# Designing a minibinder for a Helicobacter felis DNA methyltransferase

The target is a DNA methyltransferase from Helicobacter felis, possibly a single domain of the enzyme. The site is a mostly helical surface, with nonpolar side chains bordered by charged ones.

Target sequence: MEFLAKLPSNSIDCVLIDPPYCSGGSKSLAERAKNTNDKYLSTRKDGKTYHEFVGDNKDQRVFTMWIGFIFAQMECALKSSGYFFSFIDWRMSPALSDAVQLADLAWRGVMVWDKGRSARPFEGGFKQQCEFIVWGTKGVLEPQEFYGYGYKEAKIHPNTKQHATQKPLEILKHCLEIVPKGEVVLDCFCGSGSTGVACAQMWLFYRCRKVRPVCPREFTKGP

Starting binder, 63 residues: MSEEDYEAIKEDLKEIFKEFAGDDSEEIDVELDKILNSHDGEGSIIEAMRYLIKVFKKKHKNN

The two are predicted to dock like this:
Amino acid sequence: MEFLAKLPSNSIDCVLIDPPYCSGGSKSLAERAKNTNDKYLSTRKDGKTYHEFVGDNKDQRVFTMWIGFIFAQMECALKSSGYFFSFIDWRMSPALSDAVQLADLAWRGVMVWDKGRSARPFEGGFKQQCEFIVWGTKGVLEPQEFYGYGYKEAKIHPNTKQHATQKPLEILKHCLEIVPKGEVVLDCFCGSGSTGVACAQMWLFYRCRKVRPVCPREFTKGP
Amino acid sequence: MSEEDYEAIKEDLKEIFKEFAGDDSEEIDVELDKILNSHDGEGSIIEAMRYLIKVFKKKHKNN
């Protein structure tokens, strides 16, 4: 992570990221083996790939360590009382919550993003219409006159020109409403550029350097 | 947890640490063995992660 290592300490006001979730709990082993590289986009600096994990427990442990080092670097770059926000699914939300705490960030909560009732039906179960945002601060939460909700509905627009994983501006802006104008937002995963658009519309400076996510997917053949 | 799973976890943690920190040391290897050989199972893995992140942050802040 060369970009994160070069950031000055105490230089960033806010982190807003959408990491790869590295989760595979709902697919068969055969399907995951067939699409291993599609699930994770990672290459080590020496050109080798991490061992592929099979099963949720191994994925969660490796994800926790991997994202924990990324958050450790972001914690160093964050100013005191700076905010962080990270999108995550239900499967990896516990691992992400652990990772931010291991990095000495103050975990303050989990916000719910409701993608709307048009989510795919789940026979015998409940629609997976929600994603989550783990958020918190570096150190003390400074008082300010802000009263946000821990829930936001923001539908994914059915635009065939957009990527399937693109976050709606509404949920990005919901996170950024607590950040004062003129402050600097770091995004080290820089997917569709939607965070940059949200920052521009909210009078925030956007720092983006797309890094190849080193997702520790596969180091060991077999269990 | 089998001994093979235990060694696979240790090797993955060391490889992830090396990717961020550049290399590891004999002290790290010894300390990881102490932590992971505790009787605490999943708790020992969390403590190993905590140790590695703490070492990394100290090294990173000194730069």
């Amino acid at each position: 992570m060369e970009f994160l290592a070069k950031l000055p300490s105490n230089s960033i006001d806010c982190v807003l990221i959408d990491p790869p979730y590295c989760s595979g709990g709902s697919k068969s082993l055969a399907e995951r083996a067939k699409n291993t590289n599609d699930k994770y986009l990672s290459t080590r600096k020496d050109g080798k790939t991490y061992h592929e994990f099979v099963g949720d427990n191994k994925d969660q442990r490796v994800f926790t360590m991997w994202i924990g080092f990324i958050f450790a670097q972001m914690e160093c770059a964050l100013k005191s009382s700076g905010y962080f926000f990270s999108f995550i699914d239900w499967r990896m939300s516990p691992a992400l919550s652990d990772a931010v705490q291991l990095a000495d960030l103050a975990w303050r909560g989990v916000m719910v993003w409701d993608k709307g009732r048009s989510a795919r039906p789940f026979e015998g179960g409940f629609k997976q219409q929600c994603e989550f945002i783990v958020w918190g601060t570096k150190g003390v939460l400074e008082p300010q006159e802000f009263y946000g909700y821990g829930y936001k509905e923001a539908k994914i627009h059915p635009n065939t020109k957009q990527h399937a994983t693109q976050k709606p501006l509404e949920i990005l802006k919901h996170c950024l409403e607590i950040v004062p104008k003129g402050e600097v937002v770091l995004d080290c995963f820089c997917g569709s550029g939607s965070t940059g658009v949200a920052c521009a519309q909210m009078w925030l400076f956007y720092r983006c350097r797309k890094v190849r996510p080193v997702c520790p997917r596969e180091f060991t053949k077999g269990p | 947890m089998s001994e093979e799973d235990y060694e696979a976890i240790k090797e993955d943690l060391k490889e992830i640490f090396k990717e961020f920190a550049g290399d590891d040391s004999e002290e790290i290897d010894v300390e990881l063995d102490k932590i992971l050989n505790s009787h605490d199972g999943e708790g020992s893995i969390i403590e190993a992660m905590r140790y590695l992140i703490k070492v990394f942050k100290k090294k990173h802040k000194n730069n």

The binder's first and third helices lie across target Met65, Trp66, Phe69 and Leu102. Each step makes several replacements in the parent, the best binder so far. All structures and effects on binding here come from computer prediction, not from experiments.

## Around target Met65 and Phe69

Step 1 changes Leu13 to Asn, Met49 to Leu and Phe56 to Ile, which is predicted to disfavor binding. Asn13 puts a polar amide against target Met65. Leu49 trades target Arg61 for Phe69, and the smaller Ile56 loses target Ala72. Any of these could loosen the fit.

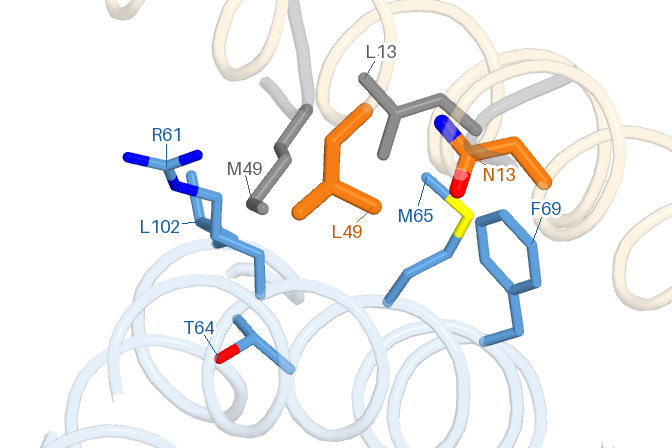
Met49 to Leu and Leu13 to Asn near target Met65 and Phe69, with old side chains gray, new ones orange and target residues blue. Throughout, dashed lines are the polar contacts of just the one model drawn; the text goes by what most predictions agree on, which may be fewer bonds.

Step 2 tries Asp12 to Glu, Phe20 to Leu and Glu42 to Arg. This binder is modelled to hold less tightly than the parent. Its pose shifts, Leu20 misses target Ile70, and the salt bridge to target Arg61 passes from binder position 42 to 12. The lost aromatic ring may contribute.

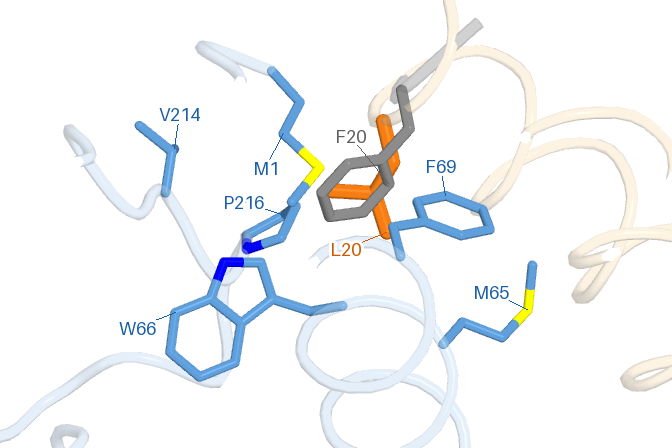
Phe20 to Leu near target Trp66 and Phe69, with the old binder overlaid on the new pose.

Step 3 brings Ile16 to Leu, Glu19 to Asp and Phe20 to Trp, and predicted binding falls sharply. Asp19 and Trp20 reach target Arg212, but Leu16 leaves target Val62 and the binder moves, perhaps to accommodate the bulkier ring.

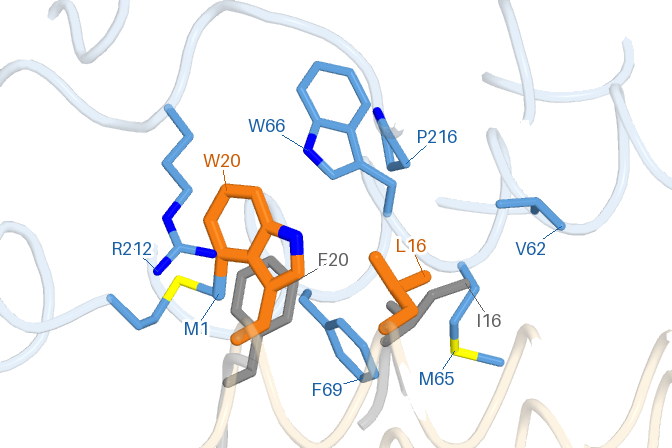
Phe20 to Trp and Ile16 to Leu near target Val62, Trp66 and Arg212.

Step 4 combines Phe20 to Lys, Met49 to Tyr and Leu52 to Tyr, which strongly disfavors binding in the prediction. No reliable placement emerges, so contacts cannot explain it. Plausibly, the charge and the large rings fit the nonpolar patch poorly.

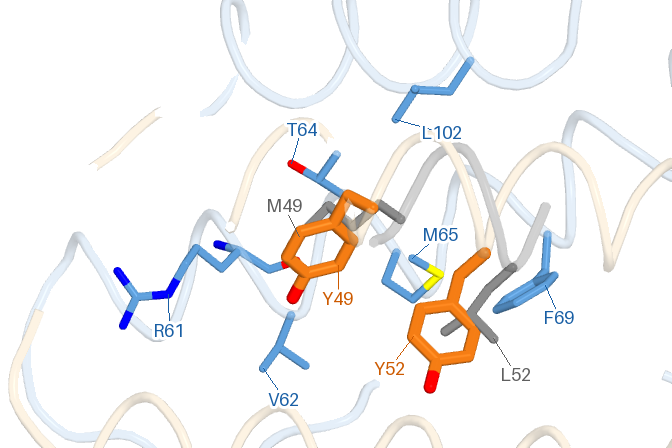
Met49 to Tyr and Leu52 to Tyr, overlaid on the earlier pose near target Met65 and Leu102.

## The flanks at target Leu102 and Phe219

Step 5 changes Glu15 to Lys, Ile46 to Met, Arg50 to Lys and Lys61 to Arg. The result is expected to bind more tightly and becomes the parent. Where Ile46 only grazes target Leu102, the longer Met46 rests against it and target Asp98. Lys50 adds a hydrogen bond to the target's Leu102 backbone and a salt bridge to its Asp104. Lys15, Ile16 and Glu19 now meet target Phe219, while binder Arg61 finds no lasting partner. Either flank could supply the gain.

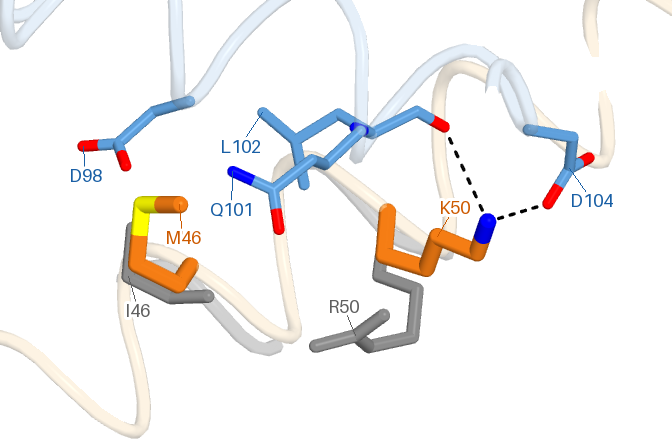
Arg50 to Lys and Ile46 to Met beside target Asp98, Leu102 and Asp104.

With Asp12 to Glu, Ile16 to Arg, Asp40 to Gln and Ile45 to Asp, step 6 sends computed binding steeply down. Arg16 loses target Val62, Met65 and Phe219, and Glu12 drops the salt bridge to target Lys58. Asp45 pairs with target Arg61, but placing Arg16's charge in nonpolar surroundings may cost more.

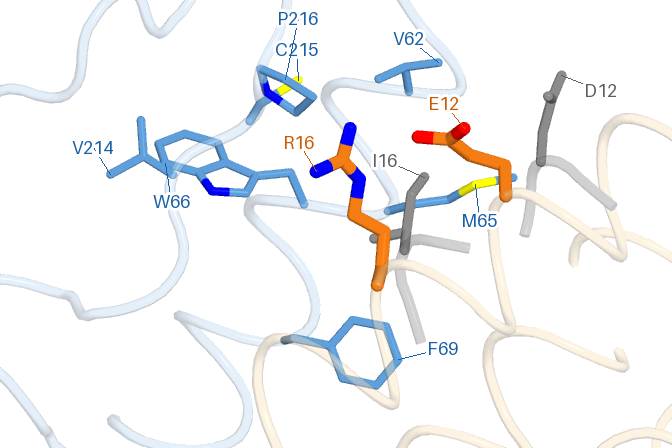
Ile16 to Arg and Asp12 to Glu near target Val62, Trp66 and Phe69.

Step 7 tries Asp12 to Leu, Val55 to Phe and His60 to Leu, a set predicted to weaken binding greatly. Leu60 reaches target Phe3 and Gln73, while Phe55 stays off the interface. Leu12 exchanges the bridge to target Lys58 for nonpolar contacts, possibly a poor trade.

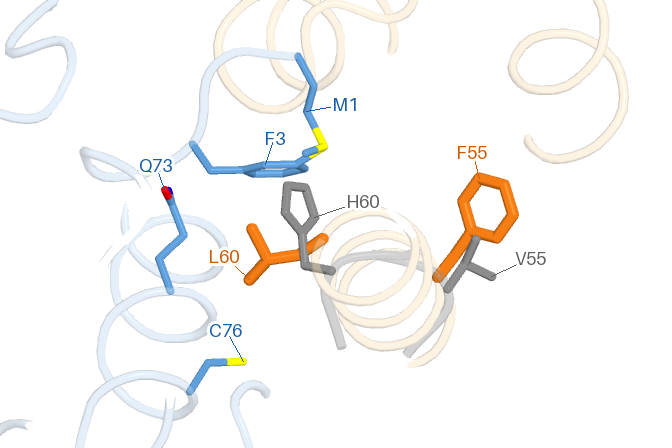
His60 to Leu and Val55 to Phe, with target Phe3 and Gln73.

Step 8 makes Glu19 to Asp, Lys50 to Leu, Leu52 to Arg and Arg61 to Asn. The modelled grip is far weaker than the parent's. In a shifted pose, the shorter Asp19 leaves target Val214 and Phe219, Leu50 loses target Leu102 and Asp104, and Arg52 brings a charge against target Phe69. Both flanks seem to suffer.

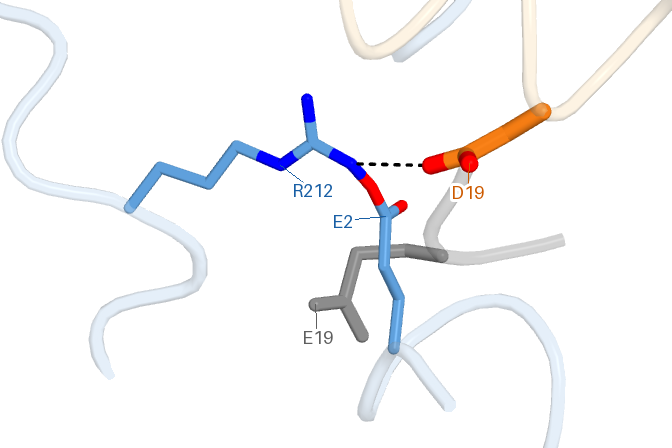
Glu19 to Asp with target Glu2 and Arg212, the old binder overlaid on the new pose.

## Along the helix to target Gln73

Step 9 brings Glu19 to Gln, Phe20 to Leu, Glu42 to Ala and Phe56 to Val, and predicted affinity plunges. The binder cannot be placed with confidence. A likely cause is the removal of rings that, in the parent, lie against target Phe69.

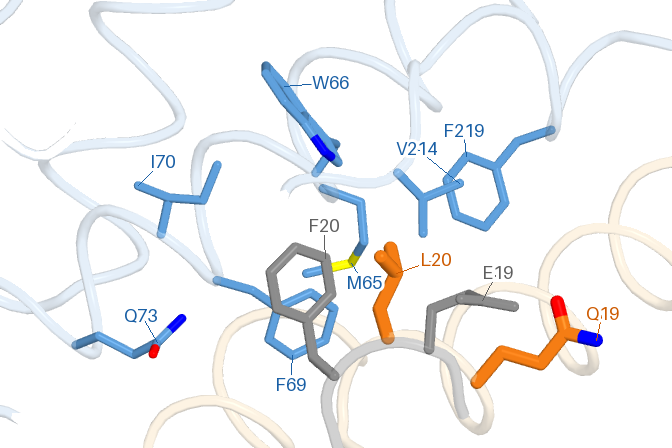
Phe20 to Leu and Glu19 to Gln, overlaid on the earlier pose near target Phe69 and Phe219.

Step 10 changes His39 to Gly, Glu42 to Lys and His60 to Leu. This favors binding in the prediction and gives the new parent. Unlike the histidine, Leu60 settles against target Leu4 and Gln73, probably extending the nonpolar interface. Binder Asp12 gains a bridge to target Arg61, and Leu52 meets target Phe69. Gly39 and Lys42 make no stable contact but could act indirectly. Leu60 also appears in step 7, so the accompanying replacements matter.

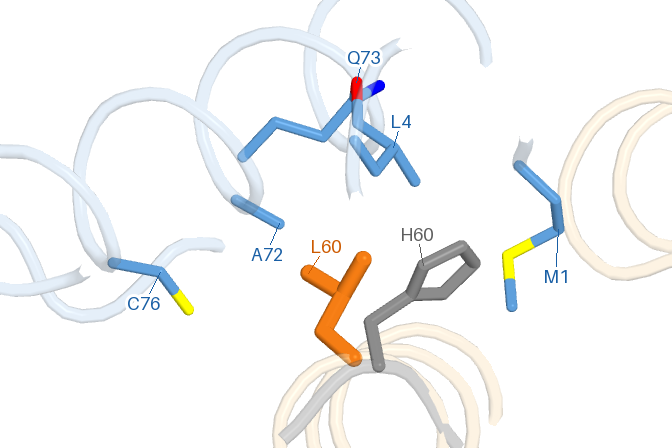
His60 to Leu beside target Leu4 and Gln73.

## The nonpolar center and its charged rim

Step 11 tries Asp12 to Leu, Lys50 to Trp and Ile53 to Leu, and is expected to bind far less tightly than the parent. Leu53 keeps the same neighbors. Leu12, however, cannot pair with target Lys58 and Arg61, and Trp50 gives up the links to target Asp104 and the Leu102 backbone. Those polar losses may explain the drop.

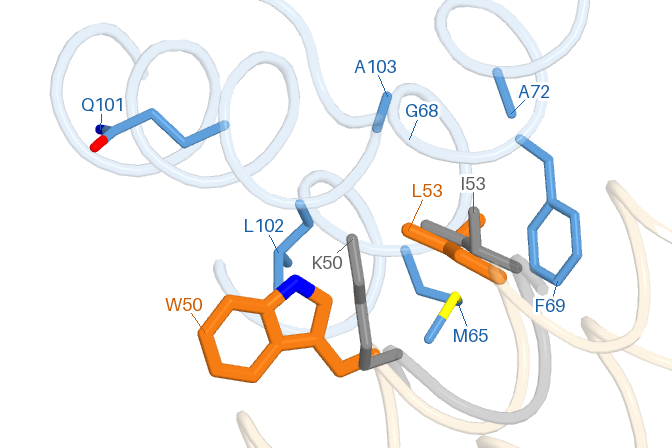
Ile53 to Leu and Lys50 to Trp near target Phe69 and Leu102.

Step 12 makes Ile16 to Met, Met49 to Ile and Phe56 to Met, and computed binding drops a long way. Met16 trades target Val62 for Trp66, the branched Ile49 loses target Arg61 and Thr64, and Met56 leaves target Ala72 and Gln73. All remain nonpolar, which suggests that shape matters too.

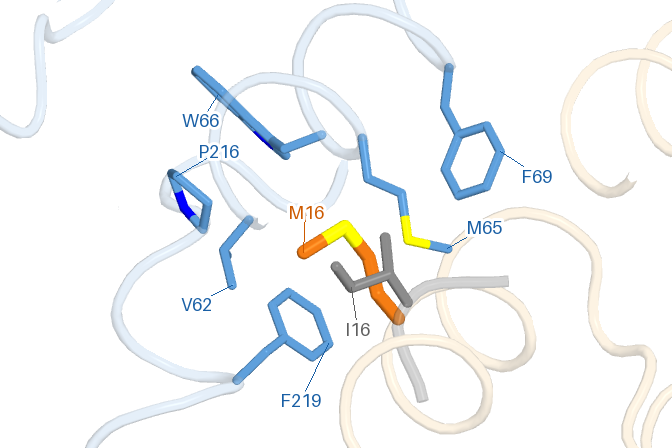
Ile16 to Met among target Val62, Met65, Trp66 and Phe219.

Step 13 combines Phe20 to Leu, Ala21 to Ser, Met49 to Phe and Lys50 to Arg, which is predicted to disfavor binding strongly. Phe49 retains methionine's partners, but Leu20 again misses target Ile70. Arg50, though still positive, loses the bonds to target Asp104 and the Leu102 backbone, hinting that lysine's geometry fits better.

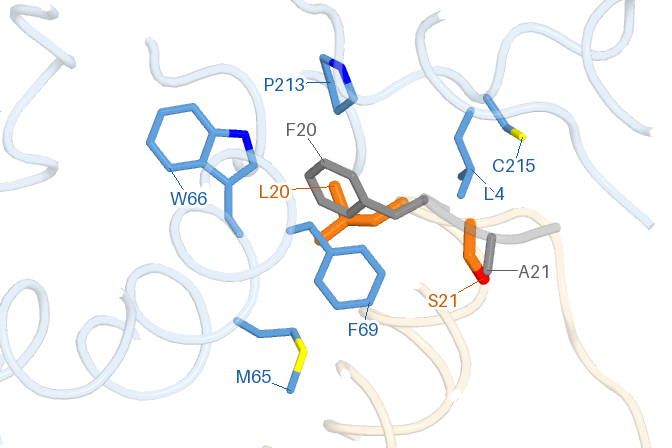
Phe20 to Leu and Ala21 to Ser near target Trp66 and Phe69, with the old binder overlaid on the new pose.

Step 14 carries Ala21 to Glu, Ile53 to Thr and Phe56 to Leu, and its modelled hold is weaker than the parent's. Thr53 hydrogen-bonds to the target's Leu102 backbone but leaves its Met65 and Gly68, while Leu56 loses target Ala72 and Gln73. The smaller side chains probably cover this helix less well.

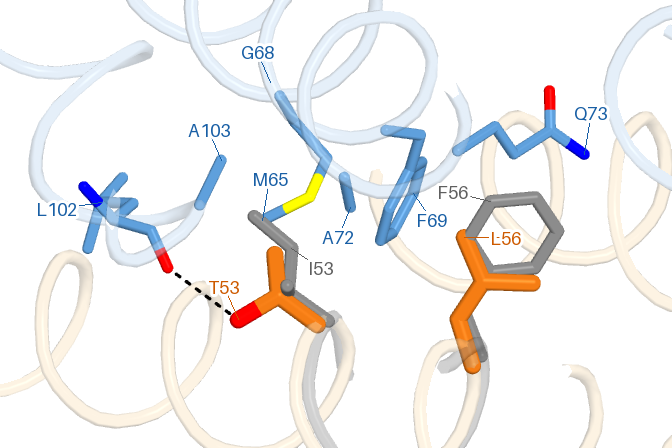
Ile53 to Thr and Phe56 to Leu near target Phe69, Ala72 and Leu102.

Step 15 changes Asp12 to Leu, Lys15 to Glu, Ala21 to Ser and Met46 to Leu, and predicted binding declines. Leu12 again forfeits the salt bridges, Glu15 loses lysine's hydrogen bond to the target's Glu218 backbone, and Leu46 falls short of target Asp98. Together these suggest a looser rim.

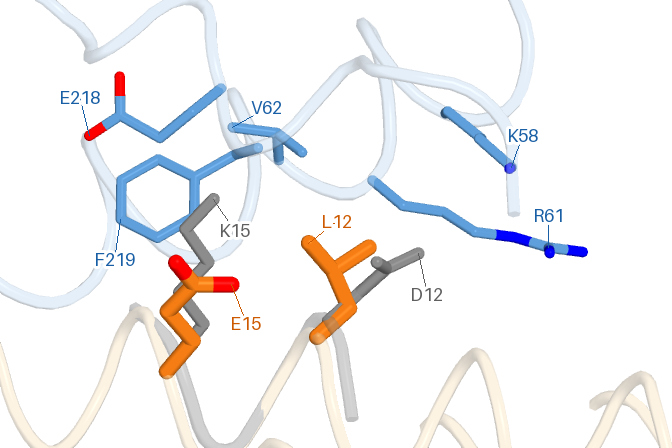
Asp12 to Leu and Lys15 to Glu near target Lys58, Arg61 and Glu218.

## What this target wants

The best design comes from step 10 and also carries the replacements of step 5. It is predicted to bind far better than the start.

Final sequence: MSEEDYEAIKEDLKKIFKEFAGDDSEEIDVELDKILNSGDGKGSIMEAMKYLIKVFKKKLRNN

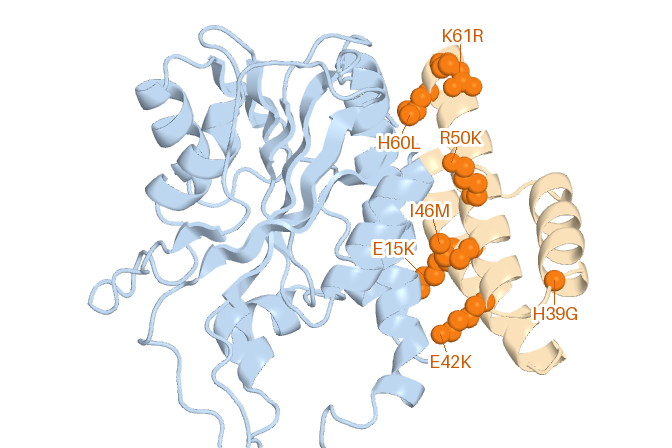
The final complex, with the target pale blue, the binder pale orange and side chains that differ from the start as orange spheres.

The predictions favor a closely fitted nonpolar center: binder Ile16, Met49 and Ile53 around target Met65, and the rings of Phe20 and Phe56 against target Phe69. At the edges, they favor Met46 by target Leu102, Leu60 by target Leu4, and the long side chains of Lys15 and Glu19 by target Phe219. Complementary charges complete the rim, with Asp12 facing target Lys58 and Arg61, Lys50 facing target Asp104, and Lys57 facing target Glu75 and Asp104.

The predictions disfavor designs that put charged or polar groups in the center, reshape its side chains, or give up the salt bridges at binder positions 12 and 50. Because every replacement comes in a group, each single-position preference remains an inference.